Q: Which surface of the target does this nanobody cover?

A: The target is a calponin-homology (CH) domain-containing protein, and the nanobody covers a patch of helices and adjoining loops that mixes hydrophobic side chains, asparagines and exposed backbone. All structures and binding changes here come from computed predictions of each variant's interface, not from measurements.

Q: Here is the target: MEHRHKGFGFTAETKRAIDSKYDIESEREALEWIDAVLGGNSGLKGVTGKDNVQQALANGIILCNLMNAINPGAVKKVHPENANKFKHQENVHNFLVGSEAYGCHRGDIFQTVDLTEDRNMPAVIKGIHTLGRTAQKNNFSGPTIGPKVSTPNKREFSEEQMRHGRVHGI

And here is the starting nanobody, numbered sequentially along its chain: QLQLVESGGGLVQAGGSMRLSCAASRNIFIVGWGWHRQAPGKQRELVAKIGVGNAYYADSVKGRFTISRDNTKNTVYLQMNSLKVEDTAVYYCAALVLNAAGLYWGQGTQVTVSS

Co-folded model of the target and the binder:
Amino acid sequence: MEHRHKGFGFTAETKRAIDSKYDIESEREALEWIDAVLGGNSGLKGVTGKDNVQQALANGIILCNLMNAINPGAVKKVHPENANKFKHQENVHNFLVGSEAYGCHRGDIFQTVDLTEDRNMPAVIKGIHTLGRTAQKNNFSGPTIGPKVSTPNKREFSEEQMRHGRVHGI
Amino acid sequence: QLQLVESGGGLVQAGGSMRLSCAASRNIFIVGWGWHRQAPGKQRELVAKIGVGNAYYADSVKGRFTISRDNTKNTVYLQMNSLKVEDTAVYYCAALVLNAAGLYWGQGTQVTVSS
Repeated sequence: MEHRHKGFGFTAETKRAIDSKYDIESEREALEWIDAVLGGNSGLKGVTGKDNVQQALANGIILCNLMNAINPGAVKKVHPENANKFKHQENVHNFLVGSEAYGCHRGDIFQTVDLTEDRNMPAVIKGIHTLGRTAQKNNFSGPTIGPKVSTPNKREFSEEQMRHGRVHGI
Repeated sequence: QLQLVESGGGLVQAGGSMRLSCAASRNIFIVGWGWHRQAPGKQRELVAKIGVGNAYYADSVKGRFTISRDNTKNTVYLQMNSLKVEDTAVYYCAALVLNAAGLYWGQGTQVTVSS
């Protein structure tokens, strides 16, 4: 009889199943990419583990900075660390809106509550990977996300950048 | 507080060249830089911007102007070639600073292109 386990509501059981999908290697790749894009100044060095990453990203500031580093002006307003919880949720929302406008599909990113309420950190990490791959498709000439592509020596993307890349902002 | 200091403006003949510089007063990571300009009686308009990797230009200056950044000096540059009288304006640099709520602006530098 499974009813005893369901006595806590499906959210606890669902949460455990979701959290079991959290992949430390995918986490490392995402955080290293963010830090590389932000010039080693992200505040993410040494941060590891689902709960620590959730705490580091929850106010949305690092994510908004990432989005603006890739696509200047994509997030018009970044609320500071001392702002209230609603303003921090707005940061995360504005990051997601900026990601979608940049070319991430809505089904391939996460929802605000996945991060701010710790509901689905695997989806948060996956959404960062989606943004990193979308940046490559958009000919971003900065660091690339992924296990092996550390070398800008494969510079074909630079020529494509020179042909186009018109975005308003700043 | 962060201050942005433009330099390099002045008077130049049409067809000439000029380089603007803008330096940040503190050693801090700048997420992105922009150059804007405002001609008399006109609204301020974006001229060029540069993020971590990519540069973007207004159509009116593409091929003539080049934006670049030097992160070791926290400085952005605007190289302006083949200048035209219609490029006459006050040029402002803008910076988006890591973890800042909005843009920082310089005081502006006058560029005058005479025929």

Taking it as the working design, does Asn54Gly undermine what it already does well?

A: Yes, predicted binding falls sharply. In the binder's CDR2 loop, Asn54 hydrogen-bonds to the backbone of target Asn139 and Ser141. Glycine has no side chain to make those bonds, which may be why the variant cannot be placed reliably.

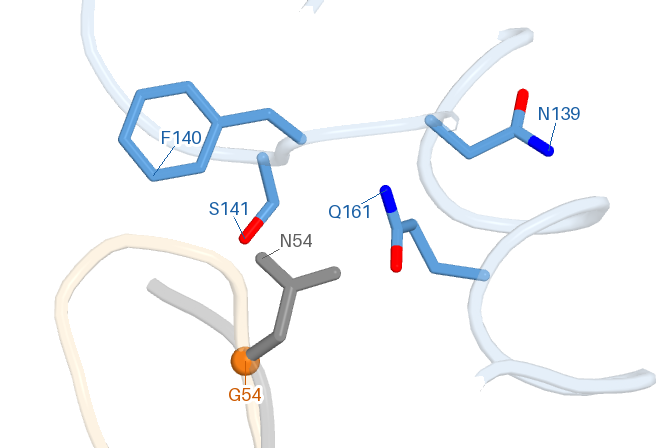
Asn54Gly laid onto the earlier pose, with the old side chain gray, the new residue orange, and target Asn139, Phe140 and Ser141 blue. Only one of the repeated predictions is pictured each time, with dashes for its possible hydrogen bonds; the text counts only contacts that most of the models share.

Q: Does Leu98Tyr leave affinity intact?

A: No, predicted affinity drops steeply. Leu98 in CDR3 rests against target Leu38, Asn41 and Asn65. With tyrosine, no dependable binding arrangement emerges, suggesting that the larger ring fits this spot poorly.

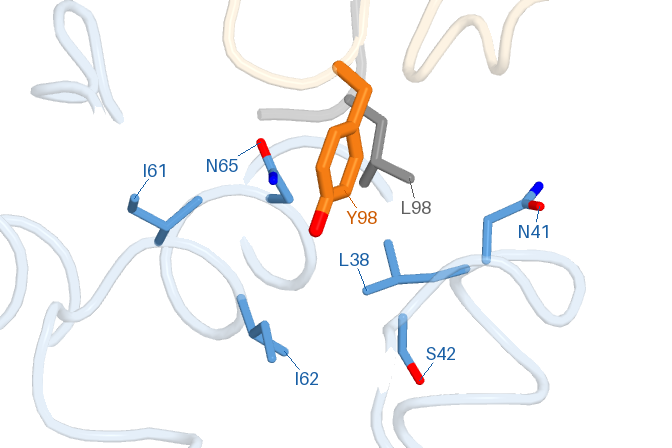
Leu98Tyr beside target Leu38, Asn41 and Asn65.

Q: Is Gly32Leu likely to reinforce the interaction?

A: No, it is predicted to weaken it greatly. Gly32 in CDR1 has no consistent target contact, and the variant's placement is uncertain, so contacts offer no explanation. Leucine might crowd the binder's own loops.

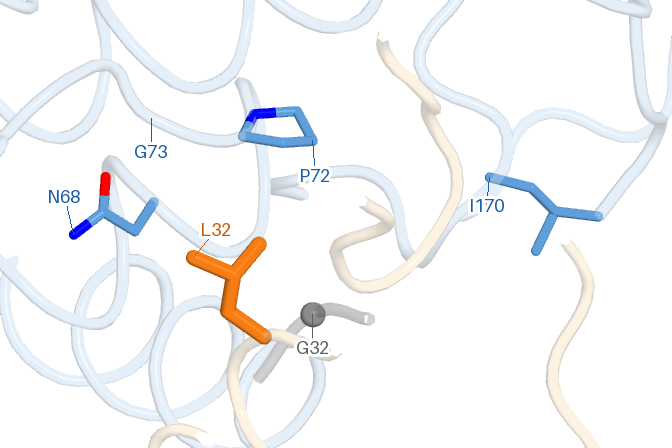
Gly32Leu with target Asn68, Pro72 and Ile170.

Q: Is Asn54Pro a gain-of-affinity swap?

A: No, modelled affinity is much lower, with no convincing pose. Proline lacks the amide that binder Asn54 offers the backbone of target Asn139 and Ser141, and it also restricts the loop's shape.

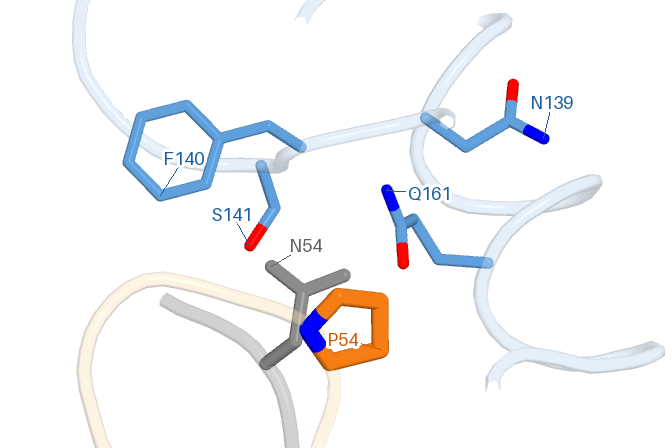
Asn54Pro laid onto the earlier pose, near target Asn139, Phe140 and Ser141.

Q: Does Gly53Tyr undercut the working design?

A: Yes, predicted binding is weaker. The backbone of Gly53 in CDR2 hydrogen-bonds to target Ser141. Tyrosine instead bonds to the backbone of target Ala36 and lies against Val37 and Phe140 through Pro143. But the binder shifts: although its Asn54 gains target Phe140, its Phe29 loses Gly39, and its Leu98 loses Leu38 and Asn41. Those losses apparently outweigh the gains.

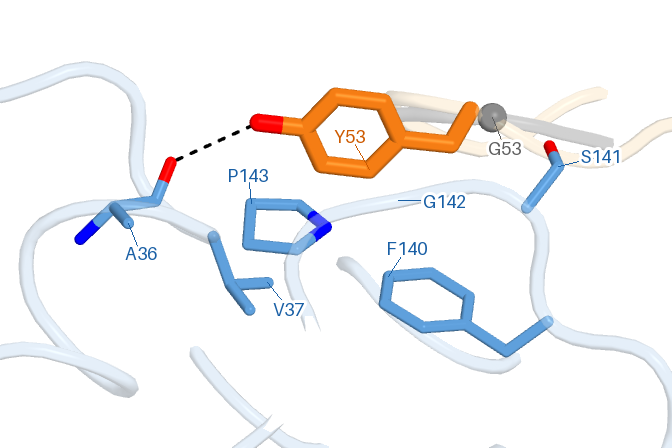
Gly53Tyr with target Ala36, Val37 and Phe140 through Pro143.

Q: Does affinity survive Ala55Ser?

A: No, computed affinity falls a long way. Ala55 in CDR2 only grazes target Gly165, and the serine variant has no trustworthy pose. So faint a contact does not explain the loss.

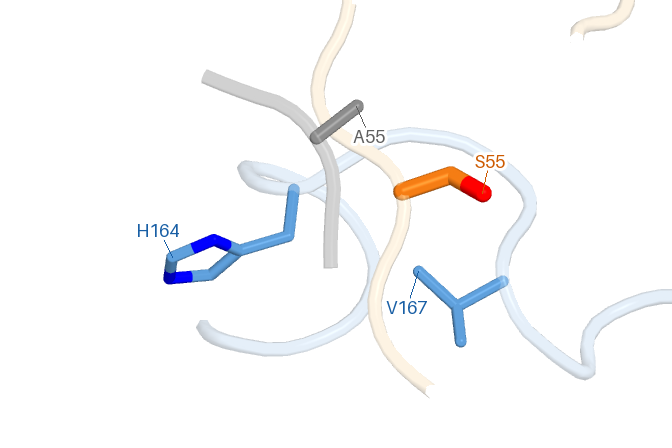
Ala55Ser near target His164 and Val167.

Q: Is Leu96Ile likely to strengthen the interaction?

A: Yes, it is predicted to. Leu96 in CDR3 touches target Asn68, while isoleucine reaches both Asn68 and Pro72. Binder Asn54 also gains contact with target Phe140. Branching nearer the backbone seems to suit this surface, and the swap joins the working design.

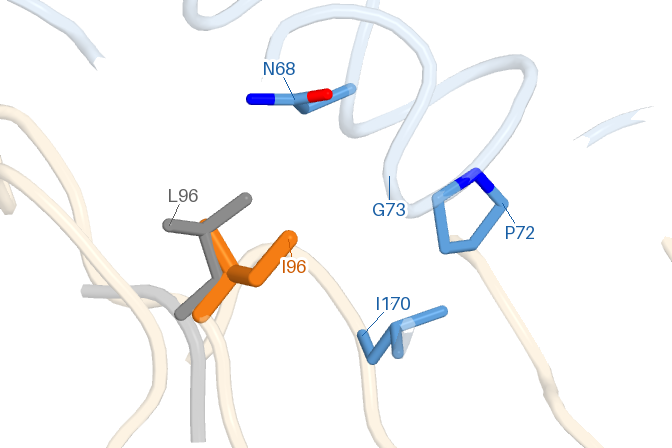
Leu96Ile beside target Asn68 and Pro72.

Q: Does the next step, Gly102Glu, bring a gain in affinity?

A: Yes, predicted affinity improves. Gly102 in CDR3 merely brushes target Lys76, whereas glutamate forms a salt bridge with target Lys77. A negative charge plausibly complements this pair of lysines. The swap is carried forward alongside Leu96Ile.

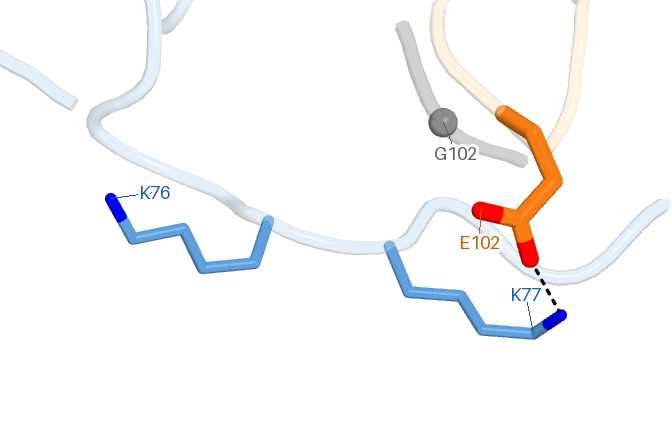
Gly102Glu with target Lys76 and Lys77.

Q: Does Lys49Tyr undermine what the working design now does well?

A: Yes, severely, according to the prediction. Lys49 in CDR2 hydrogen-bonds to target Asn71 and the backbone of Pro72, while leaning on that proline. A rigid ring probably cannot copy lysine's flexible reach, and the variant finds no reliable placement.

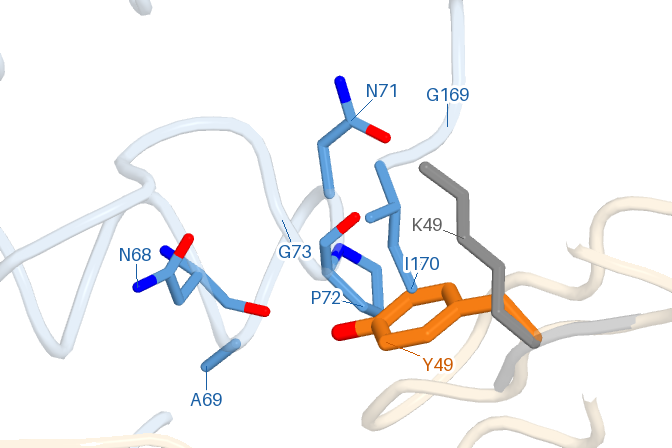
Lys49Tyr laid onto the earlier pose, near target Asn71, Pro72 and Ile170.

Q: Is affinity preserved with Asn99Asp?

A: No, modelled affinity drops. Asn99 in CDR3 hydrogen-bonds to target Asn65 through both side chain and backbone. Aspartate holds no lasting contact, though binder Tyr56 picks up target Asn71. The site seems to prefer a neutral amide, which can donate a hydrogen bond.

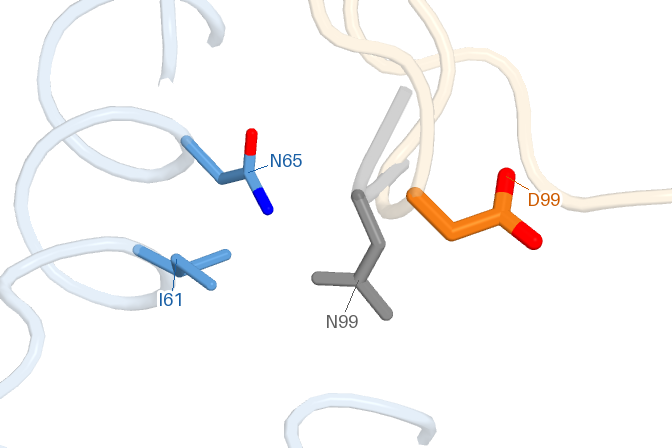
Asn99Asp beside target Ile61 and Asn65.

Q: Is the interaction likely to be reinforced by Lys49Arg?

A: No, it is expected to be far weaker. Arginine still touches target Pro72 but makes neither of lysine's hydrogen bonds. Binder Tyr56 also loses its bond to the backbone of target Ile70, and binder Ile96 loses Pro72. Positive charge alone appears insufficient.

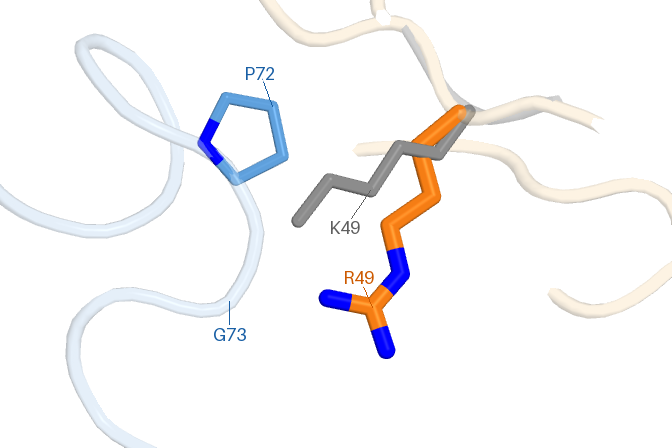
Lys49Arg near target Pro72 and Gly73, with the old binder laid onto the new pose.

Q: Is Leu103Ala a gain-of-affinity swap?

A: Yes, computed affinity improves. Neither residue at this CDR3 position keeps in touch with the target, so contacts do not account for it. A smaller side chain might help the loop settle. The working design takes on this swap too.

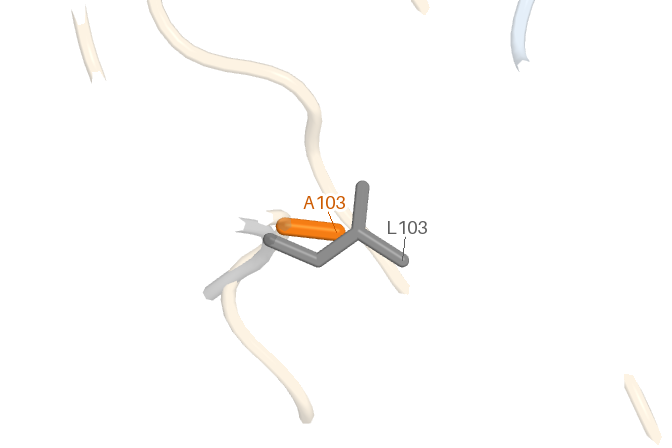
Leu103Ala, with no target residue close enough to be drawn.

Q: Does Asn54Gly undermine this updated working design?

A: Yes, predicted binding is again much worse. Here binder Asn54 bonds to the backbone of target Asn139 and Ser141 and to the Ser141 side chain, and it rests on Phe140. Glycine keeps none of this, and binder Val52 loses target Val37. As with proline, the missing amide is a likely cause.

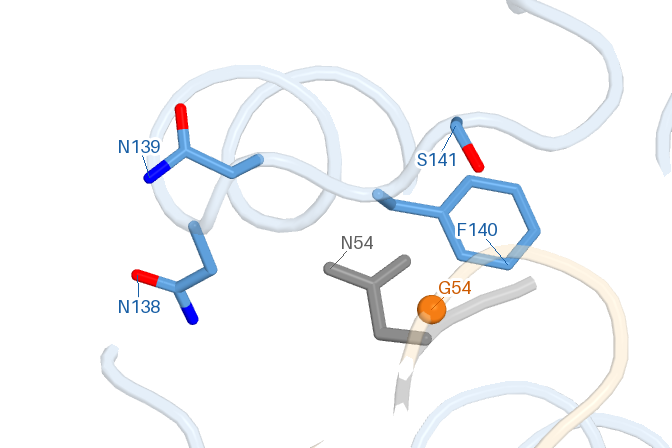
Asn54Gly with target Asn138, Asn139, Phe140 and Ser141.

Q: Does Gly51Leu leave affinity intact?

A: No, predicted affinity plunges. Gly51 in CDR2 lies just within reach of target Ala69 and Pro72, and the leucine variant has no credible pose. There may be too little room for a bulky side chain.

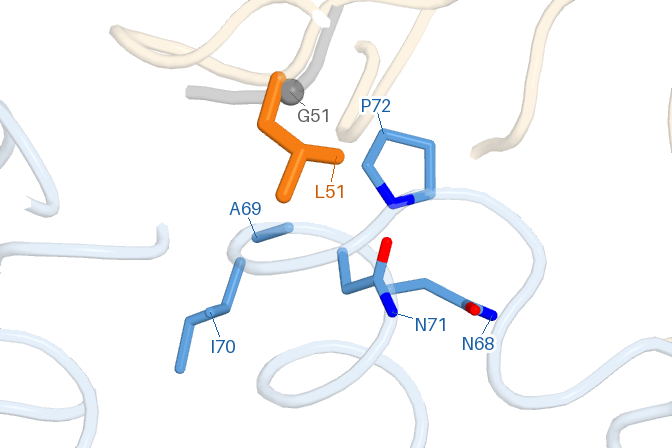
Gly51Leu laid onto the earlier pose, beside target Asn68 through Pro72.

Q: Is Lys49Met likely to reinforce the interaction?

A: No, a large loss is predicted. Methionine keeps lysine's contacts with target Pro72 and Ile170 and adds Gly73, but loses the hydrogen bonds to Asn71 and Pro72. Binder Asn54 also drops its bonds to target Asn139 and the Ser141 side chain, and binder Tyr56 its bond to target Ile70. All three replacements suggest that lysine's precisely placed amino group matters.

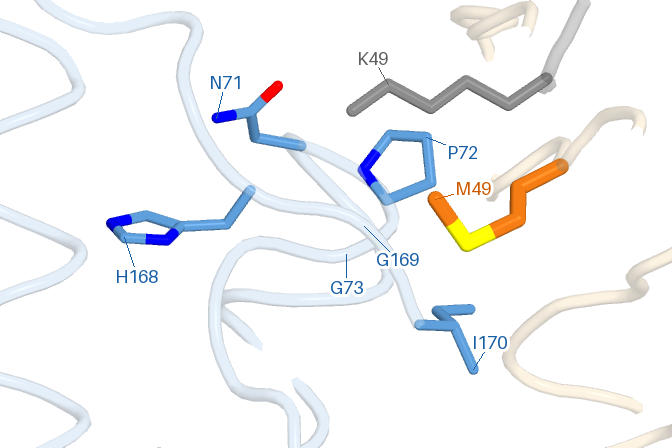
Lys49Met with target Asn71, Pro72, Gly73 and Ile170.

Q: Which design comes out best overall?

A: The one carrying Leu96Ile + Gly102Glu + Leu103Ala, which has a confidently modelled interface and is predicted to bind far better than the start. Its sequence is: QLQLVESGGGLVQAGGSMRLSCAASRNIFIVGWGWHRQAPGKQRELVAKIGVGNAYYADSVKGRFTISRDNTKNTVYLQMNSLKVEDTAVYYCAAIVLNAAEAYWGQGTQVTVSS

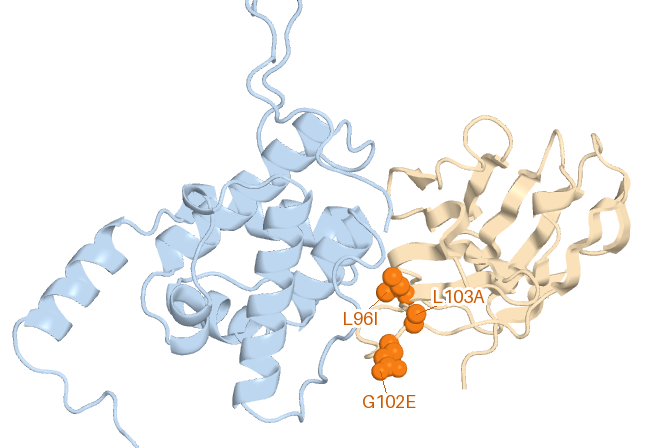
The whole final complex, with the target pale blue, the binder pale orange and the side chains from Leu96Ile + Gly102Glu + Leu103Ala as orange spheres.

Q: What does this target want from a binder?

A: The predictions favor well-placed hydrogen-bond donors: binder Lys49 for target Asn71 and Pro72, binder Asn54 for target Asn139 and Ser141, and binder Asn99 for target Asn65. Around them, the binder's hydrophobic Phe29, Val31, Val52 and Leu98 cover the target helices near Val37, Leu38 and Ala69, and its Tyr56 meets target Pro72, though of these five only Leu98 is varied here. In CDR3, the predictions prefer isoleucine at 96 against target Asn68 and Pro72, glutamate at 102 facing target Lys77, and alanine over leucine at 103.

They disfavor bulk at binder glycines 32, 51 and 53, tyrosine at 98, serine at 55, and giving up those hydrogen bonds, even for close relatives such as arginine at 49 or aspartate at 99.